Antibody Fv designs against the bacterial nucleoid-associated protein IVW54_07035

The starting design was an antibody Fv that sat across a glycine-rich loop of the bacterial nucleoid-associated protein IVW54_07035 and the strands and helices beside it. Nothing was measured: all structures and outcomes here came from a structure prediction model.

Target sequence, possibly a single domain: MSDDLESGRPNFDIGSLLKQAQELQGKLKQMQEQAGDKVVESSSGGGMVRATVDGLMRVRKIEIDPALLAANDKAMLEDMVVAAINDGLRRAQEIVGSEINQINPFAMLKNPGE

Starting design: VH: QVQLVQSGAEVKKPGSSVKVSCKASGGTSKYEVFSWVRQAPGQGLEWMGSILAVINKGNYAQKFQGRVTITADESTSTAYMELSSLRSEDTAVYYCAREDESYLDHWGQGTLVTVSS VL: DIQMTQSPSSVSASVGDRVTITCRASQGNSYRLNWYQQKPGKAPKLLIYAASSLQSGVPSRFSGSGSGTDFTLTISSLQPEDFATYYCQQAGVYMTFGQGTKVEIK

The two are predicted to dock like this:
């Protein structure tokens, strides 16, 4: 007589749960790899400094207009580089955060015994 | 709060030039960027160019290259847009706007320029 | 040189309606898309910057979404003061506006 004690053992399969956890881990790893392919452009000073930033929060490129260099103002240049980079990082973080929030972990879970 | 006040309406003849001013006051940033945007009657918004006031250097839309000159006087927090060789299709409201991190967060009231013979 | 195409060109709606406006860029990789509201005889007003960030003082019924080439402005429950023309704009060294979408009283 197999009266499965309903006291805390719903139709549960540890192997299925472990597989679902592995699938979630694999999906998160894939999203992290894909984040490096997400690239944004940012600028400051009306385009005088431009930055390219990816979803892994890496600065890929900085372009500085020669007119800004010719102004010979180190503090202004530094301020504008910081501004362009921070704008790029903010944009990259929003893109990656938006995509992570669309993951539905319940869609990866399966009923035990199936 | 930031305010942008533009010069008054103008009526011009074809072939002449117009110079519109835009004075910023209240809460201006350290490195002001001004943009000029126009709107013909019943039409959409059209960007003309922008300027980094502190070095008086800017970028122009290709359509206006050679006809528009955008300048700034940092000491008075004033930007200027001059459009030359006016034609009837240049009749429009001309707006100045302040740029903050790639968006135009404050706009002037607009200046109507009418080009007619 | 990025072109911005808005649709629809106009929409007729009633107070309380959900209104959706789309904006398509000719090239992707620009996430500096902004939305502006303009009422007749007035200067444009910034609503949304960076695709989805709400400008200070803008009601929460406005929201922006999208990435790559496709972007959307949504008004969840239209109010009388929302009848206006809406413009998307990509920003960079050069700026480009969409042609506008007029939201009218039905």
């Amino acid at each position: 007589m197999s009266d499965d004690l309903e006291s805390g053992r719903p139709n549960f399969d540890i192997g299925s749960l472990l597989k679902q956890a592995q699938e979630l881990q694999g999906k998160l790893k894939q999203m992290q790899e894909q984040a490096g392919d997400k690239v944004v452009e940012s600028s400051s000073g009306g385009g005088m400094v431009r930055a390219t930033v990816d979803g892994l929060m890496r600065v890929r490129k900085i372009e500085i207009d020669p007119a800004l260099l010719a102004a010979n103002d180190k503090a202004m240049l530094e301020d504008m580089v910081v501004a362009a980079i921070n704008d790029g990082l903010r944009r990259a973080q929003e893109i990656v955060g938006s995509e992570i929030n669309q993951i539905n972990p319940f869609a990866m879970l399966k009923n035990p015994g199936e | 709060q930031v305010q942008l006040v533009q010069s008054g309406a103008e009526v011009k003849k074809p072939g002449s030039s117009v110079k519109v001013s835009c004075k910023a006051s209240g809460g201006t940033s350290k490195y002001e960027v001004f943009s000029w945007v126009r709107q013909a009657p019943g039409q959409g918004l059209e960007w003309m160019g922008s300027i980094l006031a502190v070095i008086n250097k800017g970028n122009y839309a290709q359509k206006f290259q050679g006809r528009v000159t955008i300048t700034a006087d940092e000491s008075t927090s004033t930007a200027y847009m001059e459009l030359s060789s006016l034609r009837s299709e240049d009749t429009a409201v001309y707006y100045c706007a302040r740029e903050d991190e790639s968006y135009l967060d404050h706009w002037g009231q607009g200046t109507l320029v009418t080009v007619s013979s | 040189d990025i072109q911005m195409t808005q649709s629809p060109s106009s929409v007729s709606a009633s107070v309380g309606d959900r209104v959706t406006i789309t904006c398509r860029a000719s090239q992707g990789n620009s996430y500096r898309l902004n939305w502006y509201q303009q009422k007749p005889g007035k200067a444009p007003k910034l609503l949304i910057y960076a695709a989805s960030s709400l400008q200070s003082g803008v009601p929460s019924r406005f929201s922006g979404s999208g990435s790559g080439t496709d972007f959307t402005l949504t008004i969840s429950s239209l109010q009388p003061e929302d009848f206006a023309t809406y413009y998307c704009q990509q920003a960079g060294v050069y700026m480009t506006f969409g042609q506008g979408t007029k939201v009218e009283i039905k």

Numbering runs sequentially along each chain. Binder residues are marked VH or VL, and unmarked residues belong to the target. CDR-H1 and CDR-H2 covered the loop at Gly45 and Gly46 and a hydrophobic patch of Met48, Leu68, Met76 and Met80. CDR-H3 and VL faced a more polar surface around Ser43, Asp87, Arg90 and Arg91, where VH Glu101 formed a salt bridge with Arg90. Each design was made from the current lead, initially the starting design, and compared with it.

The first design changed VH Leu52 to Ile in CDR-H2, where the leucine lay against Gly45, Met48 and Met80. For this mutation, predicted binding to the target was much lower. The variant could not be placed reliably. Isoleucine is as large as leucine but branches nearer the backbone, so shape may have been the problem.

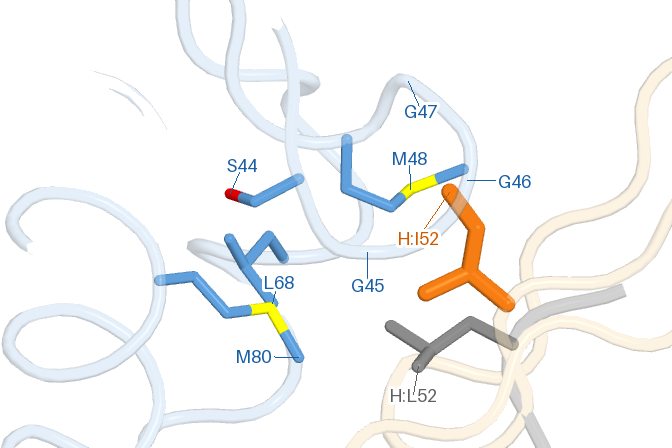
VH Leu52 to Ile, overlaid on the earlier pose near Gly45, Met48 and Met80, with the old side chain gray, the new one orange and target residues blue. The close-ups each come from a single predicted structure, whose polar contacts are dashed; a bond that most other predictions lack is treated as absent in the text.

VH Val33, in CDR-H1, rested on Gly45 and Gly46. Changing it to Asn yielded a binder that, compared to the current lead, was predicted to grip the target far less firmly. No dependable pose emerged. Glycines leave their backbone exposed to close packing, which a compact nonpolar side chain probably suited better than an amide.

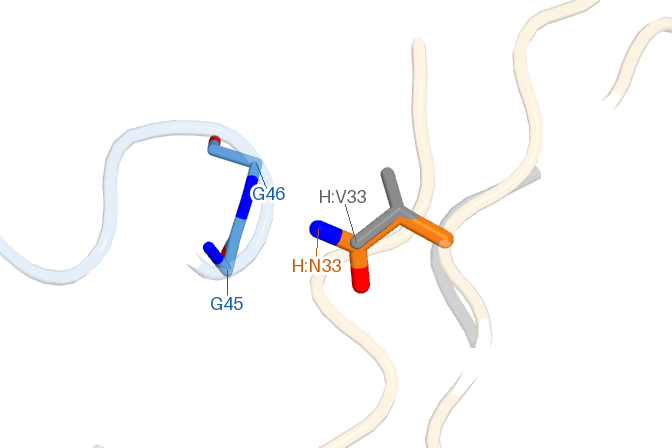
VH Val33 to Asn, overlaid on the earlier pose beside Gly45 and Gly46.

Next came VH Tyr31 to Phe, at a CDR-H1 residue that packed against Met76, Asp79 and Met80 and hydrogen-bonded to Asp79. According to the prediction, this variant bound worse than the current lead. Its placement was uncertain. Phenylalanine keeps the ring without the hydroxyl, and an entirely nonpolar ring may have been a poor neighbor for Asp79.

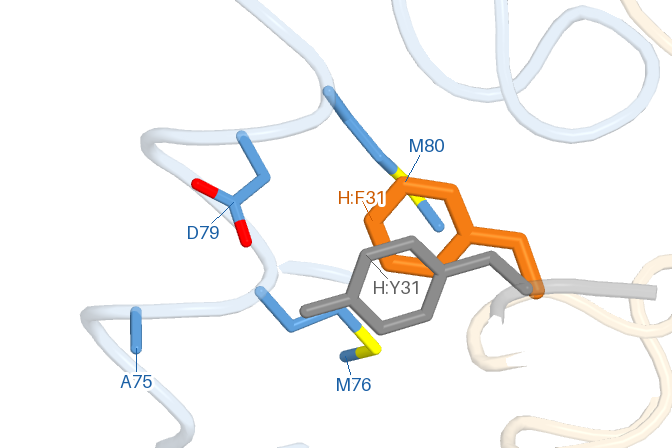
VH Tyr31 to Phe, with Met76, Asp79 and Met80.

Another design changed VH Val33, the residue over Gly45 and Gly46, to Tyr. Its predicted binding was much lower. The model settled on no clear pose, but a large ring plausibly lacked room so close to the target's backbone.

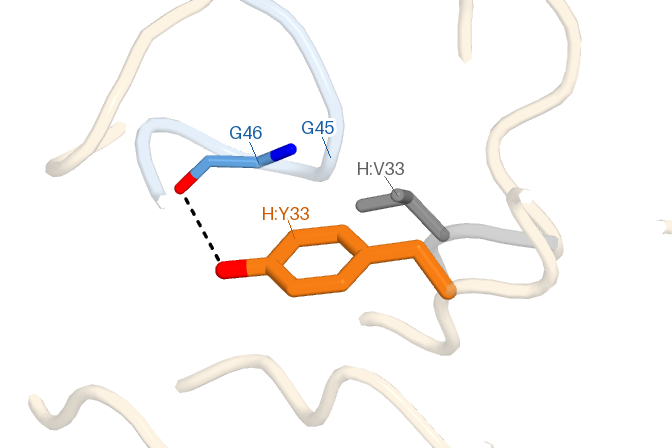
VH Val33 to Tyr, beside Gly45 and Gly46.

In CDR-L1, VL Arg32 donated a hydrogen bond to Ser43. Mutating it to Lys gave a binder expected to hold the target about as firmly as the current lead, which stayed in place. The lysine formed a salt bridge with Asp87, while the one between VH Lys30 and Asp79 disappeared. These changes may have offset each other.

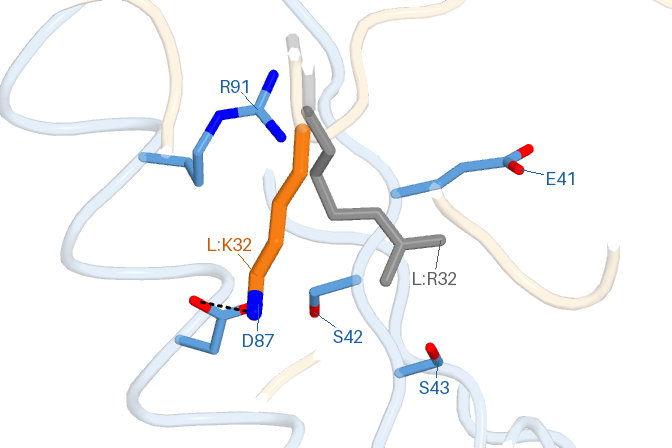
VL Arg32 to Lys, with Ser43, Asp87 and Arg91.

VL Tyr31 to Asp replaced the neighboring ring, which leaned on the strand residue Val40. The model had this variant binding worse than the current lead. The aspartate only grazed Arg91, and VH Lys30 again lost its salt bridge to Asp79. A short, charged side chain apparently gave up nonpolar packing without finding a firm partner in return.

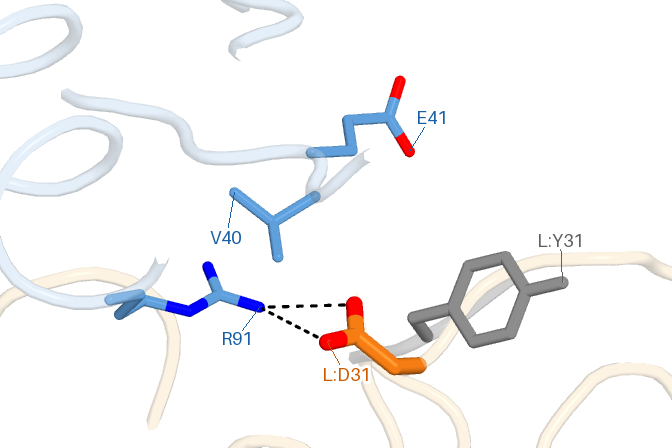
VL Tyr31 to Asp, with the earlier binder overlaid on the new pose near Val40, Glu41 and Arg91.

VH Ile55 to Phe altered a CDR-H2 residue that packed against the helical residues Leu68 and Met76. Computed binding was much lower, and no trustworthy pose was found. The rigid ring may not have fitted the space that the branched aliphatic side chain had filled.

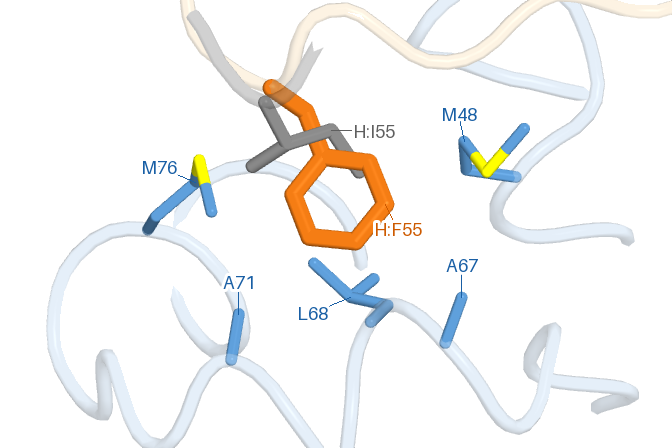
VH Ile55 to Phe, with Met48, Leu68 and Met76.

In CDR-L3, VL Val93 lay against Arg50. Extending it to Ile yielded a binder predicted to grip about as firmly as the current lead, and it was not kept. Isoleucine made the same contact, while VL Arg32 came near the like-charged Arg90. The extra carbon seemed to find nothing new to cover.

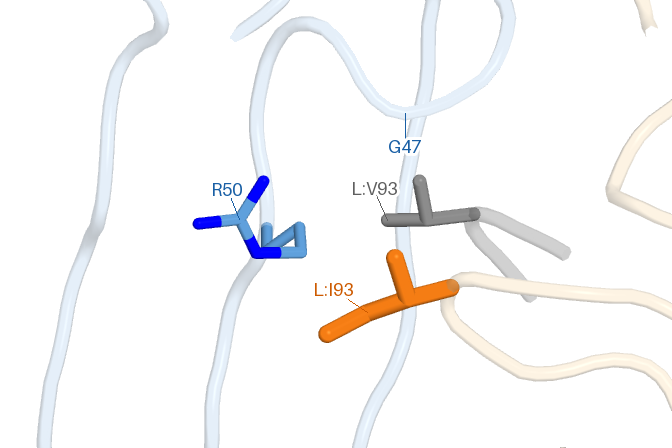
VL Val93 to Ile, with Gly47 and Arg50.

VH Tyr31 to Ala removed the ring that touched Met76, Asp79 and Met80, along with its hydrogen bond to Asp79. According to the prediction, the variant bound no differently from the current lead, which was retained. Alanine just brushed Met80, and the surroundings rearranged. VH Ile55 traded Met76 for Met48, VH Lys57 paired with Asp65, VH Lys30 lost Asp79, and VH Glu101 was no longer close to the like-charged Asp87. These shifts may have compensated. The tyrosine's hydrogen bond was evidently dispensable, so its loss alone could not explain the Phe result.

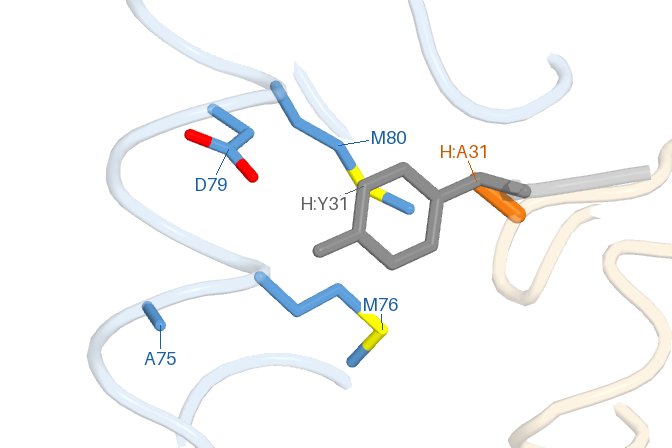
VH Tyr31 to Ala, with Met76, Asp79 and Met80.

VH Ile55, the contact to Leu68 and Met76, was then changed to Gln. Predicted binding was much lower, and the pose was unresolved. With both an aromatic ring and a polar amide faring badly, this patch appeared to select for aliphatic shape as well as hydrophobicity.

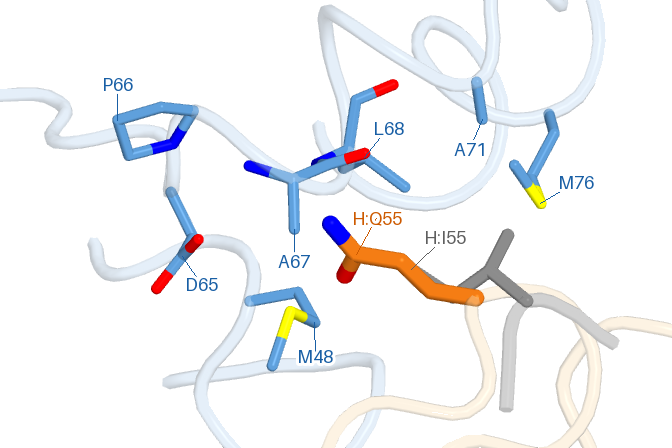
VH Ile55 to Gln, overlaid on the earlier pose near Met48, Leu68 and Met76.

In CDR-H3, VH Ser102 made only glancing contact with Ser43. Mutating it to His yielded a binder predicted to grip the target more firmly, and this became the current lead. The histidine packed against Ser43 and hydrogen-bonded both to its backbone and to Asp87. Its ring, with a nitrogen on either side, probably spanned a gap between strand and helix that serine was too short to cross. Elsewhere, VH Ile55 reached Met48, VH Glu101 shed its closeness to Asp87, and VL Arg32 gained a salt bridge with Glu94 while approaching Arg90.

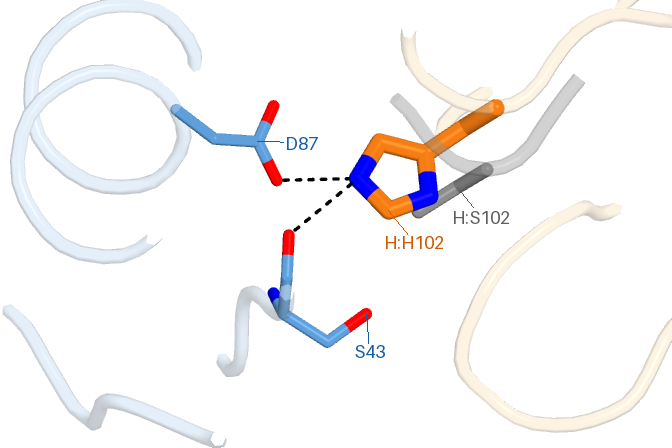
VH Ser102 to His, with Ser43 and Asp87.

On that background, VH Lys57 to Ala shortened a CDR-H2 side chain lying along Met48 and Ala67. The variant was modelled as binding no differently from the current lead and was set aside. Alanine still touched Met48. VL Tyr31 picked up Ile95, and VL Arg32 moved away from Arg90 and Glu94 to hydrogen-bond with the Glu41 backbone. The lysine's length and charge appeared to matter little.

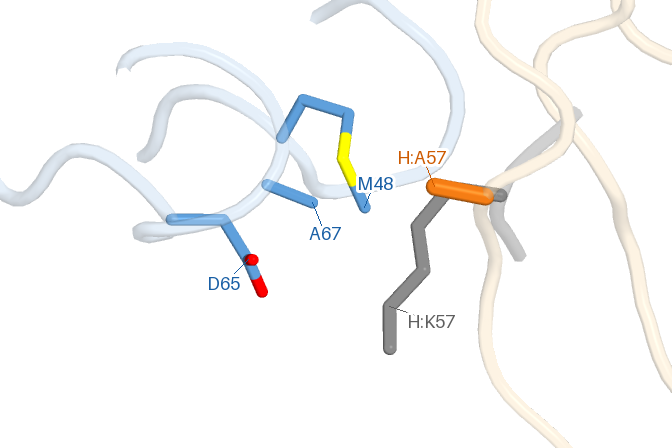
VH Lys57 to Ala, with Met48, Asp65 and Ala67.

VL Arg32 to Tyr replaced a residue that now formed salt bridges with Asp87 and Glu94 and packed against Arg91, but also lay near the positive charge of Arg90. Predicted binding was steady, so the lead was unchanged. Tyrosine hydrogen-bonded to Asp87 and Arg90 and rested on Asp87 and Arg91. On a helix carrying both charges, a neutral side chain probably gave up attraction and repulsion in similar measure.

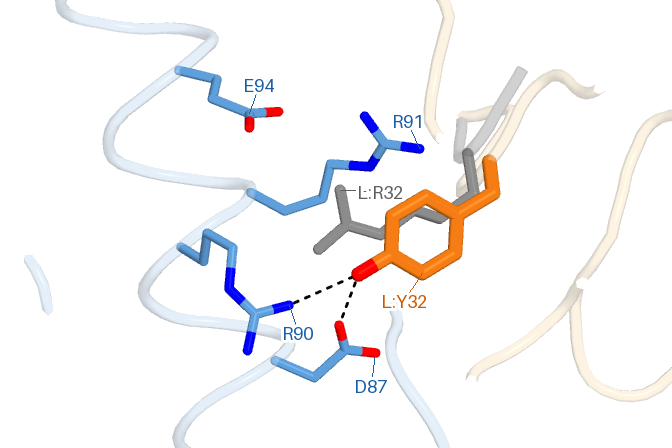
VL Arg32 to Tyr, with Asp87, Arg90, Arg91 and Glu94.

VL Gly92 to Asn added a side chain in CDR-L3 where the glycine had scarcely reached Ser43. The resulting binder was predicted to hold the target more firmly and became the current lead, carrying VH His102 with it. The asparagine hydrogen-bonded to Ser43 and to the backbone of Glu41. An amide can both donate and accept hydrogen bonds, which likely suited the exposed polar groups of this strand.

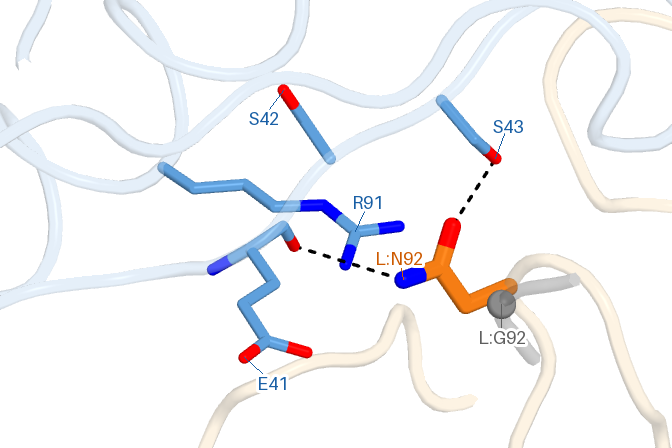
VL Gly92 to Asn, with Glu41, Ser42 and Ser43.

VL Arg32 to Tyr was then tried in the new lead, where the arginine paired with Asp87 and Glu94, packed against Arg91, and sat near the charges of Arg90 and Arg91. According to the prediction, the variant bound about as well as the lead, and it was not adopted. Tyrosine lay against Asp87 and hydrogen-bonded to Arg90. In addition, VH Lys57 paired with Asp65, VL Tyr31 met Arg91, and VL Asn92 bonded to the Ser43 backbone. Once more, different contacts seemed to serve equally well.

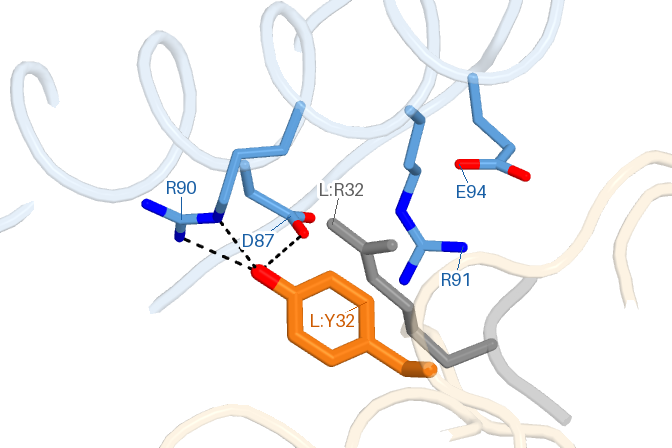
VL Arg32 to Tyr in the Asn92 background, with Asp87, Arg90, Arg91 and Glu94.

VH Val33 to Tyr was also revisited, with the valine still seated on Gly45 and Gly46. Computed binding was much lower. The tyrosine touched Gly45 and hydrogen-bonded to its backbone, but contact with Gly46 was gone, VH Leu52 lost Met48, and VL Arg32 lost Glu94. The bulky ring probably disturbed the fit around the loop by more than a new hydrogen bond could repay.

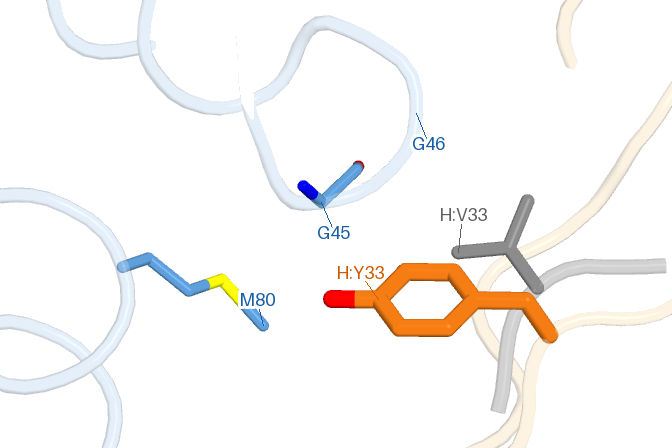
VH Val33 to Tyr in the updated background, with Gly45, Gly46 and Met80.

VH Gly58, in CDR-H2, only skimmed Met48. Changing it to Arg produced a binder expected to grip far less firmly than the current lead. The arginine found no stable partner. Although VH His102 gained a hydrogen bond to Ser43, VH Ile55 left Leu68 and VL Asn92 lost its bonds to Glu41 and Ser43. Such distant losses suggested that the large side chain had shifted the whole binder.

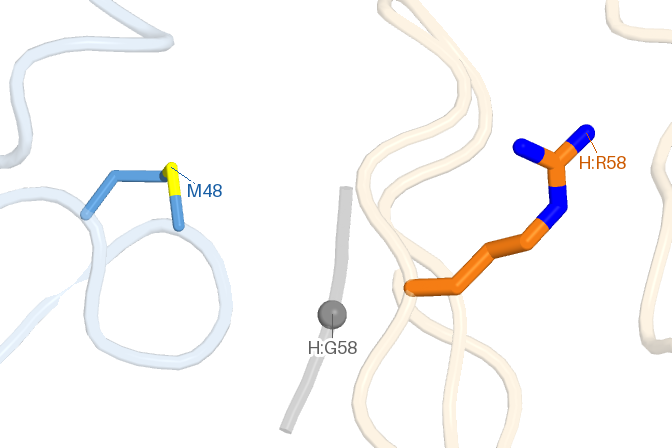
VH Gly58 to Arg, beside Met48.

VL Asn92 to Asp exchanged the amide that bonded to Ser43 and the Glu41 backbone for a carboxylate. The model had this variant binding worse than the current lead. Aspartate kept the bond to Ser43 but not the backbone bond. The likely reason was that it cannot donate a hydrogen bond, and its charge near Glu41 may have added to the cost.

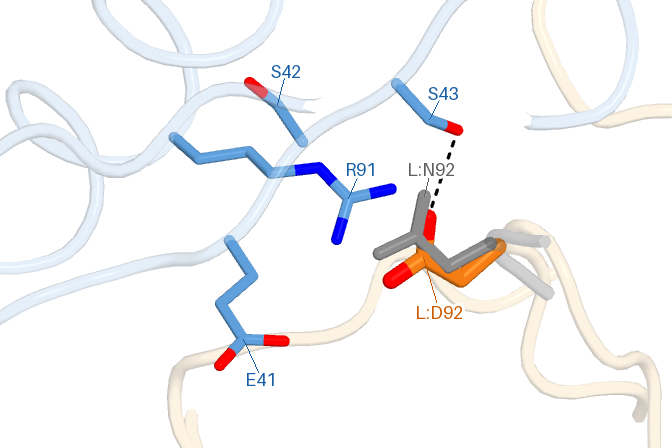
VL Asn92 to Asp, with Glu41, Ser42 and Ser43.

The best design overall therefore carried VH Ser102 to His and VL Gly92 to Asn. It was predicted to bind far better than the starting design, although confidence in its modelled interface was only moderate.

Final design: VH: QVQLVQSGAEVKKPGSSVKVSCKASGGTSKYEVFSWVRQAPGQGLEWMGSILAVINKGNYAQKFQGRVTITADESTSTAYMELSSLRSEDTAVYYCAREDEHYLDHWGQGTLVTVSS VL: DIQMTQSPSSVSASVGDRVTITCRASQGNSYRLNWYQQKPGKAPKLLIYAASSLQSGVPSRFSGSGSGTDFTLTISSLQPEDFATYYCQQANVYMTFGQGTKVEIK

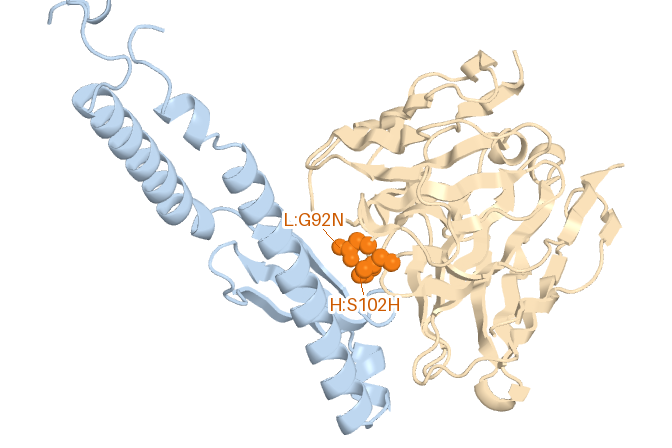
The final complex, with the target pale blue, the binder pale orange, and VH His102 and VL Asn92 as orange spheres.

Taken together, the predictions favored closely fitted aliphatic side chains over the glycine loop and hydrophobic patch: VH Val33 on Gly45 and Gly46, VH Leu52 against Met48 and Met80, and VH Ile55 against Leu68 and Met76. Around Ser43 they favored polar side chains able to donate hydrogen bonds, with VH His102 bridging to Asp87 and VL Asn92 reaching the Glu41 backbone. VH Val54 on Met76, VH Asn59 on the Gly46 backbone and VH Glu101 with Arg90 also lined the interface but were never varied. There was latitude, though no predicted gain, for Lys or Tyr at VL 32, Ile at VL 93, and Ala at VH 31 or VH 57. The changes to avoid, by these predictions, were aromatic or amide side chains at VH 33 and VH 55, Ile at VH 52, Phe at VH 31, Arg in place of VH Gly58, and Asp at VL 31 or VL 92.